A nanobody against the septation regulator SpoVG

The starting design was a 113-residue nanobody that lay along a helix of SpoVG, a septation regulator from Heliobacterium, and reached onto the neighbouring strands and loop. All structures and binding effects described here were computed, not measured.

Target: MMVTNVKLKKFDAERKVKAVVSVTLDNAFVVHDIKVVESPKGLIVTMPSRKIRSGGYRDIAHPISQEAREMISKAVLDTFERAQIEGASTL

Starting nanobody: QVQLQESGGGLVQPGGSLRLSCAASGTIVSLYAMGWYRQAPGKERELVASIFSSGRTDYAESVEGRFTISRDNVKNTLYLQMNSLKPEDTAMYYCRDGIRNSWGQGTQVTVSS

Modelled complex:
């Protein structure tokens, strides 16, 4: 299983949620509403989730292996950081 | 409240070397993408070197093989080692935190005989 595309949909440097992202797996399956979030330990990648009746959240989709989790997170963060550095207004 | 302070610029002969420093506060240089940019008089500011949170680095074609970006997590400082300097490297050099879009004040590098 491989990430075959990453699309940044929303970009906000001033909020803790820095971007909303779509990830395509194996050219066959897309996961929407993945987020890049700022935390005290740096940027983290969160899976799409919904609020449940008990007041918590449940992921709609998530990686079930550490390898898959790292692959998705790395691809998302690489894409986000490149856009920040290379696409930033320098004027 | 990110603050970035560049230093290490100066006058150097062609072929010489300089090491630029960017001392940071209000951010942690190892957690985010950071870059060095330069602006010569009358030109647009251009990206020279990048370091990503993973530690991966990228360089502009014009400086590849001559410049090295690095960081020191203990000192919270970003560096640019510049070797084999050419007159066309003359510019004001800036560091930048990509997440906060924060810039330093710049440090002048002048390469002339």

Numbering is sequential along each chain, not by an antibody scheme, and residues are the nanobody's unless marked as the target's. A33 and framework L47 rested on target I85, while Y37 and R96 hydrogen-bonded to the helix backbone. In CDR2, S53 hydrogen-bonded to target E81, and R56 and D58 formed salt bridges with target D78 and R82. Off the helix, Y32 and R100 converged on target E38, and I99 lay against target L43 and F80.

Relative to the start, Y32F/S53P/R100M was predicted to bind far more weakly, and no reliable pose emerged. The substitutions removed the hydroxyl and charge that had engaged target E38, while proline lacked both the hydroxyl and backbone NH that serine could offer target E81. Any of these losses could have mattered.

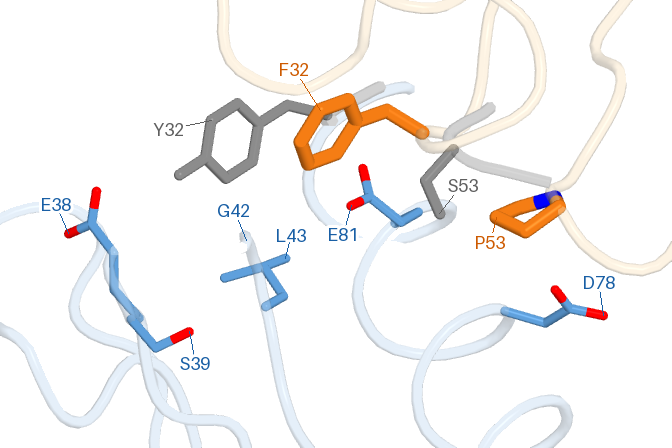
Y32F and S53P near target E38 and E81, with old side chains gray, new ones orange and target residues blue. Here and below, any dashes link polar atoms that lie close in one sampled model; the discussion ignores those that don't recur across predictions.

For L31Y/Y32W/R56F/I99L, the computed result was parity with the running best. W32 still covered target G42 and L43 without bonding to target E38, and F56 gave up the salt bridge to target D78. New contacts, including an A33 backbone hydrogen bond to target E81, may have compensated.

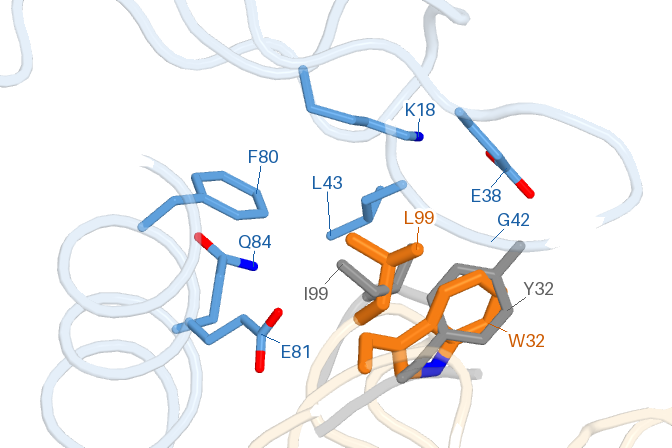
I99L and Y32W among target K18, E38, L43 and F80.

With I99L alone, the target was expected to be held more tightly, and this candidate became the running best. Leucine stayed on target F80 but traded target L43 for K18. Moving the branch point away from the backbone perhaps eased the fit.

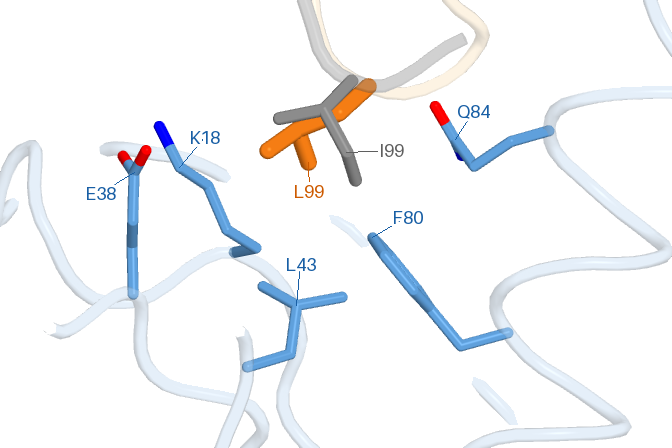
I99L beside target K18, L43 and F80.

L31F/A33G/G98V amounted to a predicted setback. Valine lay broadly against the helix, but the pose moved, F31 left the target loop, and G33 only grazed target E81 and I85. Y32 also lost its hydrogen bond to target E38, and R96 its bond to the backbone of target Q84.

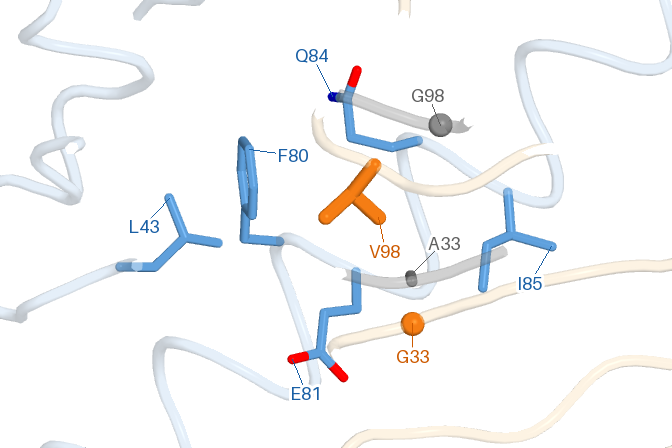
G98V and A33G with target F80, E81, Q84 and I85.

Swapped into the running best, F52Y/R56S/G98A boosted modelled binding and was carried forward. Y52 extended its packing to target I85, and alanine settled against target Q84 and I85, which glycine had merely brushed. S56 removed a positive charge near target R82, R56 having by then lost its salt bridge. Snugger packing and less repulsion were both plausible reasons, though neither was isolated.

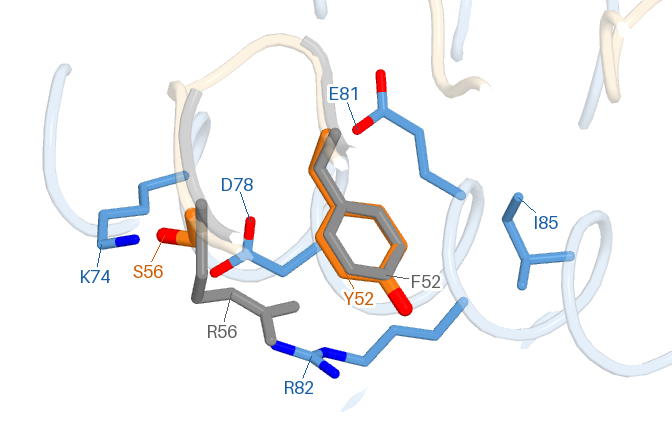
F52Y and R56S facing target D78, E81, R82 and I85.

The L31A/Y32R/Y52L/A98L change seemed to hurt predicted binding. R32 did not take over tyrosine's contacts with target E38, G42 and L43, and A31 scarcely reached the target loop. The nanobody shifted, with L52 leaving target I85, L98 leaving target Q84, and Y37 losing its bond to the helix backbone.

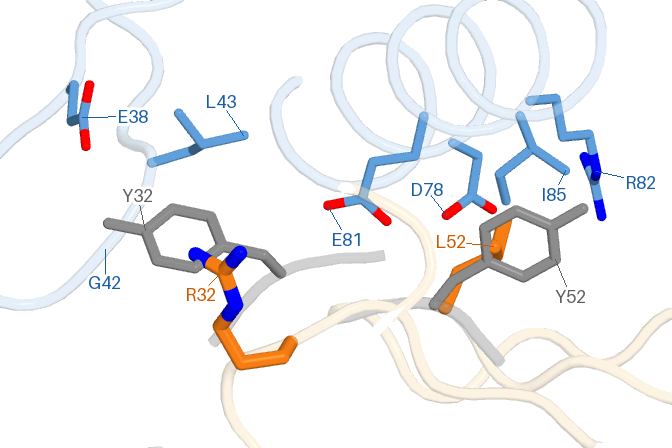
Y52L and Y32R with target E38, L43, D78 and R82.

With L99Q, computed binding remained about level with the running best, so leucine stayed. Glutamine exchanged packing on target K18 and F80 for hydrogen bonds to target E38 and Q84, apparently an even trade at a site with both polar and nonpolar neighbours.

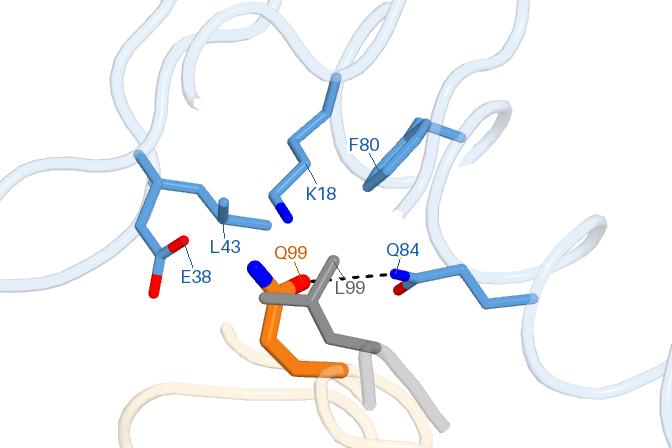
L99Q among target K18, E38, F80 and Q84.

For the R100H candidate, the prediction was a tie with the running best, and arginine was retained. Histidine replaced the salt bridge to target E38 with a hydrogen bond, suggesting that a full positive charge was dispensable here.

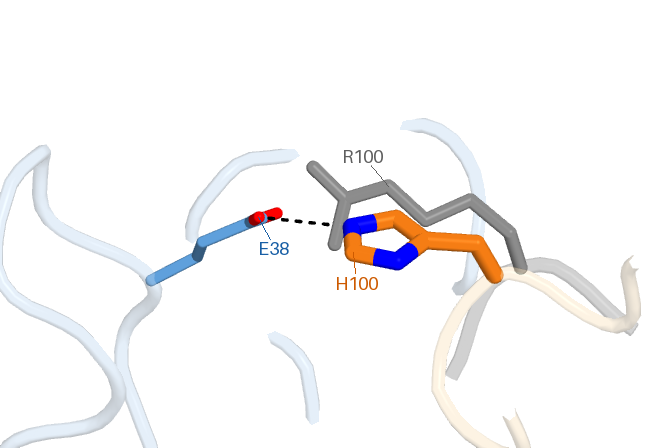
R100H next to target E38.

With A33I/Y52K/S53D/R96H, the expected grip on the target was far weaker, and the nanobody could not be placed with confidence. Aspartate put an acid where serine had bonded to target E81, and isoleucine may have crowded alanine's seat on the helix. The ring at 52 and the arginine that reached the backbone of target Q84 went too, so the blame could not be assigned.

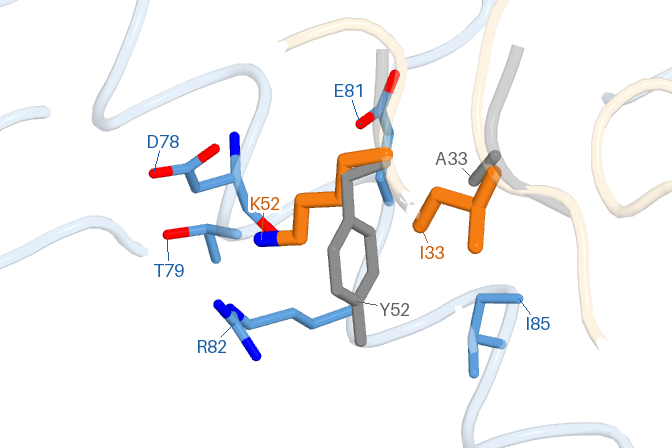
A33I and Y52K laid onto the earlier design's pose, near target E81, R82 and I85.

Y32K on its own was a modelled step backward. Tyrosine had bonded to target E38 and covered target G42 and L43, whereas lysine made no lasting contact, despite a charge that might have suited the glutamate. L31 and A33 lost packing as well, so the rigid ring probably helped seat CDR1.

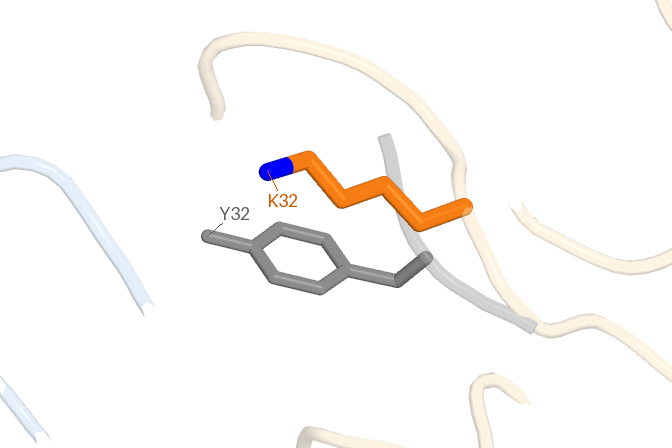
Y32K, with the old binder laid onto the new pose.

Introduced into the running best, I28T/D58E/L99Q did not appreciably alter predicted binding and was set aside. Position 28 stayed clear of the target, and Q99 again bonded to target E38 and Q84. The longer E58 kept the salt bridge to target R82 and added packing there, but also approached the like-charged target E86.

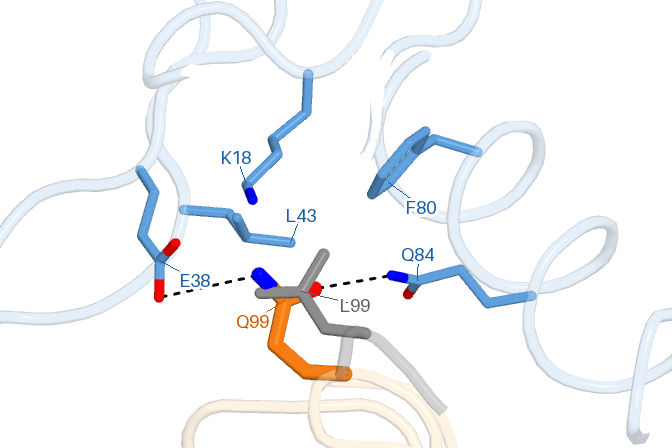
L99Q with target E38, F80 and Q84.

The N101D substitution appeared to do little to computed binding and was not kept. Neither the amide nor the acid made sustained contact with the target.

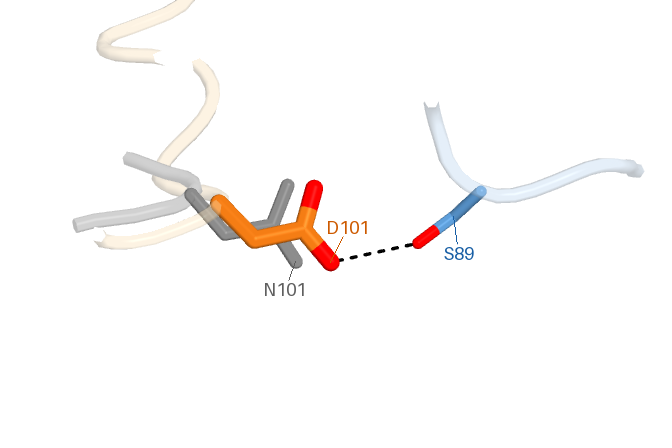
N101D in the vicinity of target S89.

With G35M/R96F/L99Y/R100Y, predicted binding deteriorated sharply. M35 reached target I85 and Y99 bonded to target E38, but Y100 lost the salt bridge to that glutamate and Y32 its hydrogen bond to it. Phenylalanine could not replace R96 in bonding to the helix backbone, and Y37 let go as well. The new contacts seemingly could not make up for these polar anchors.

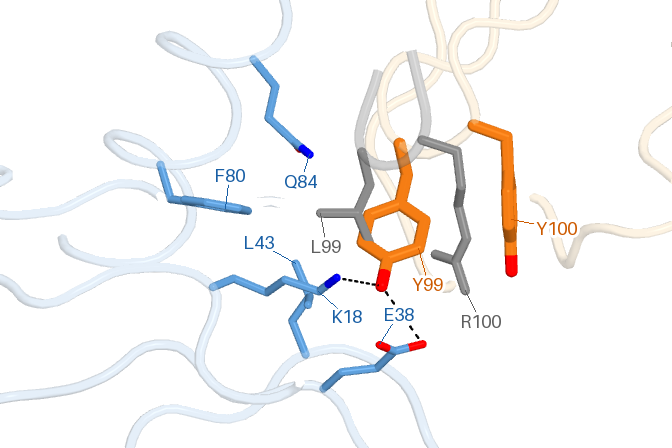
L99Y and R100Y near target K18, E38 and F80.

For M34R, the computed result was a large loss against the running best. Both side chains only skimmed target I85, so direct contacts did not explain it. This position usually points into the nanobody core, where arginine could have disturbed CDR1. Consistent with that, L31 slipped off target K41 and Y32 lost its bond to target E38.

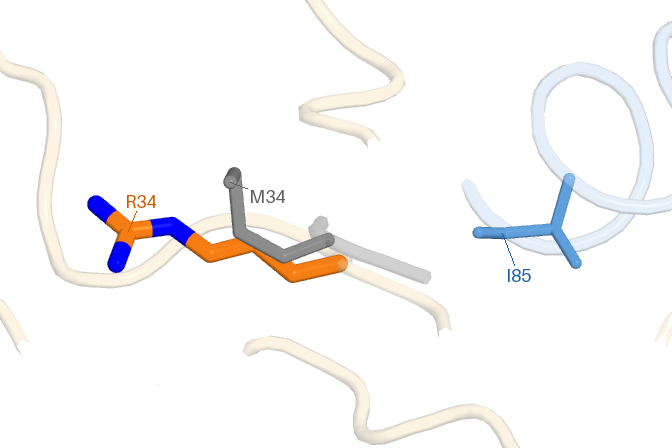
M34R with target I85.

Had Y32W/A33D/S50R been adopted, the target would have been held far more loosely, according to a prediction that gave no dependable pose. Tryptophan at 32 had been tolerated in an earlier combination, so suspicion fell on the charges introduced at 33 and 50. Both positions had packed against the hydrophobic target I85, and D33 would also have faced target E81.

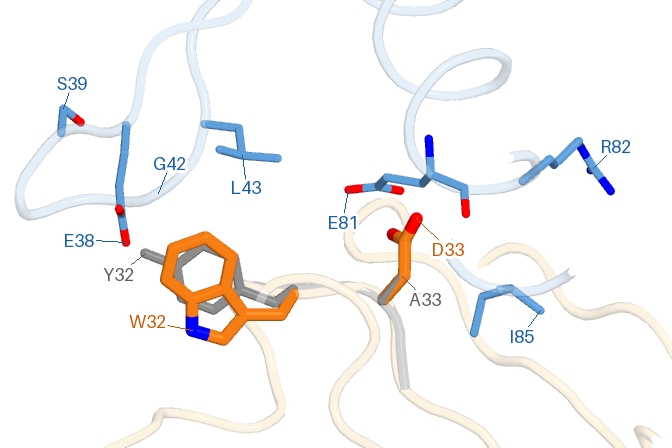
Y32W and A33D laid onto the earlier design's pose, with target E38, E81 and I85.

Y32K/Y52W/L99Q came out as a major predicted setback, with no convincing placement on the target. Alone, Y32K had been harmful and L99Q neutral. The deeper fall could have come from the bulkier W52 meeting target E81, R82 and I85, or from the combination.

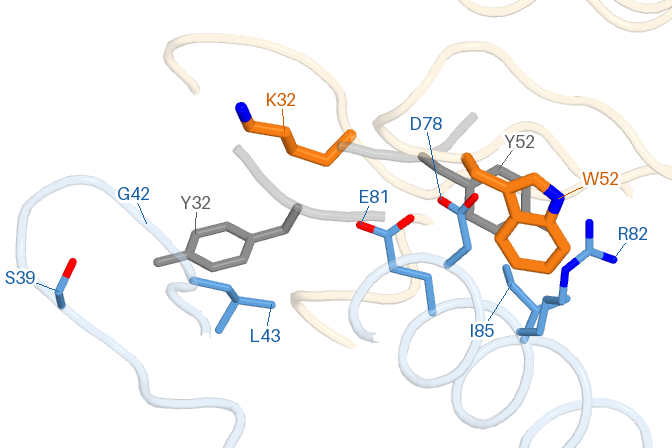
Y52W and Y32K with target G42, L43, E81 and R82.

Built into the running best, Y52F/T57I/D58E/L99Q strengthened modelled binding and was adopted. F52 traded target I85 for D78, E58 both packed and paired with target R82, and Q99 bonded to target E38 and Q84. Nearby, S54 and S56 gained hydrogen bonds to target D78 and K74, although I57 itself made no persistent contact. Since D58E and L99Q had appeared together in a neutral candidate, Y52F or T57I may have reseated CDR2, but neither was tested alone.

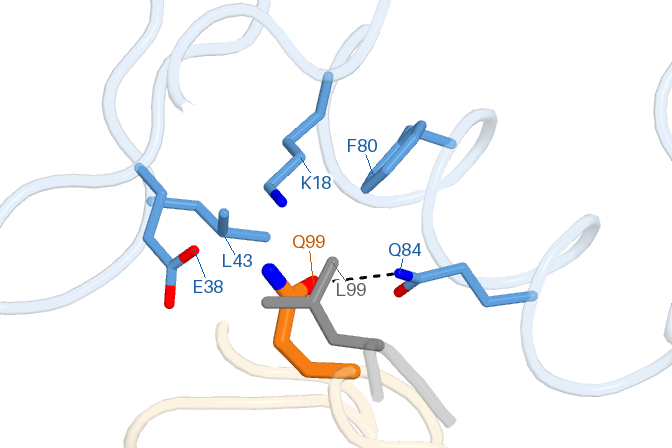
L99Q beside target K18, E38, F80 and Q84.

Q99S seemed to make no real difference to predicted binding, and glutamine stayed. Serine lost the hydrogen bonds to target E38 and Q84 and only brushed the latter, implying that those bonds contributed little on balance.

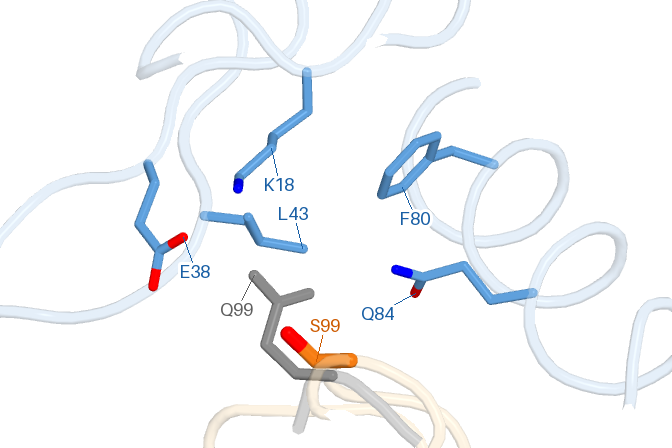
Q99S near target E38, F80 and Q84.

The best design overall was therefore the Y52F/T57I/D58E/L99Q candidate. It differed from the start by R56S/T57I/D58E/G98A/I99Q, had a confidently modelled interface, and was predicted to bind far better.

Final nanobody: QVQLQESGGGLVQPGGSLRLSCAASGTIVSLYAMGWYRQAPGKERELVASIFSSGSIEYAESVEGRFTISRDNVKNTLYLQMNSLKPEDTAMYYCRDAQRNSWGQGTQVTVSS

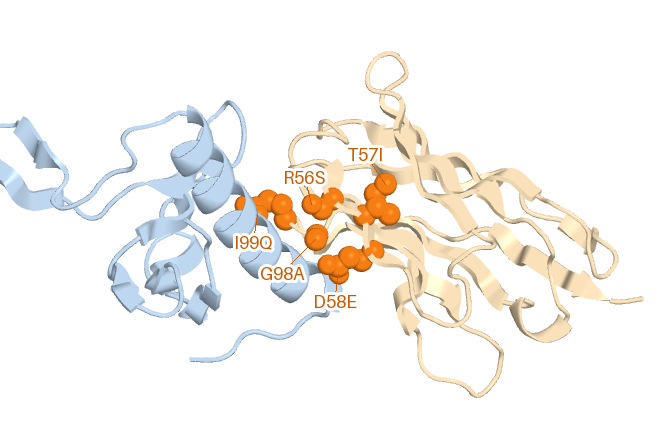
The whole final complex, with the target pale blue, the binder pale orange and side chains that differ from the start as orange spheres.

Taken together, the predictions favored a close, uncharged seat for target I85, formed by small residues at 33, 50 and 98 alongside L47, with Y37 and R96 holding the helix backbone. Along the charged stretch of that helix, they favored phenylalanine or tyrosine at 52, an acid at 58 for target R82, and serines at 53, 54 and 56 to hydrogen-bond with target E81, D78 and K74. Off the helix, the preference was for an aromatic ring at 32 over target G42 and L43, with tyrosine also reaching target E38, and for arginine or histidine at 100 to engage the same glutamate. Position 99 was permissive, with leucine ahead of isoleucine, glutamine matching leucine and serine matching glutamine. The clearest things to avoid were lysine at 32 and arginine at 34. On the weaker evidence of combined substitutions, the predictions also disfavored charge or bulk at 33 and 50, larger residues at 98, and replacing S53 or R96.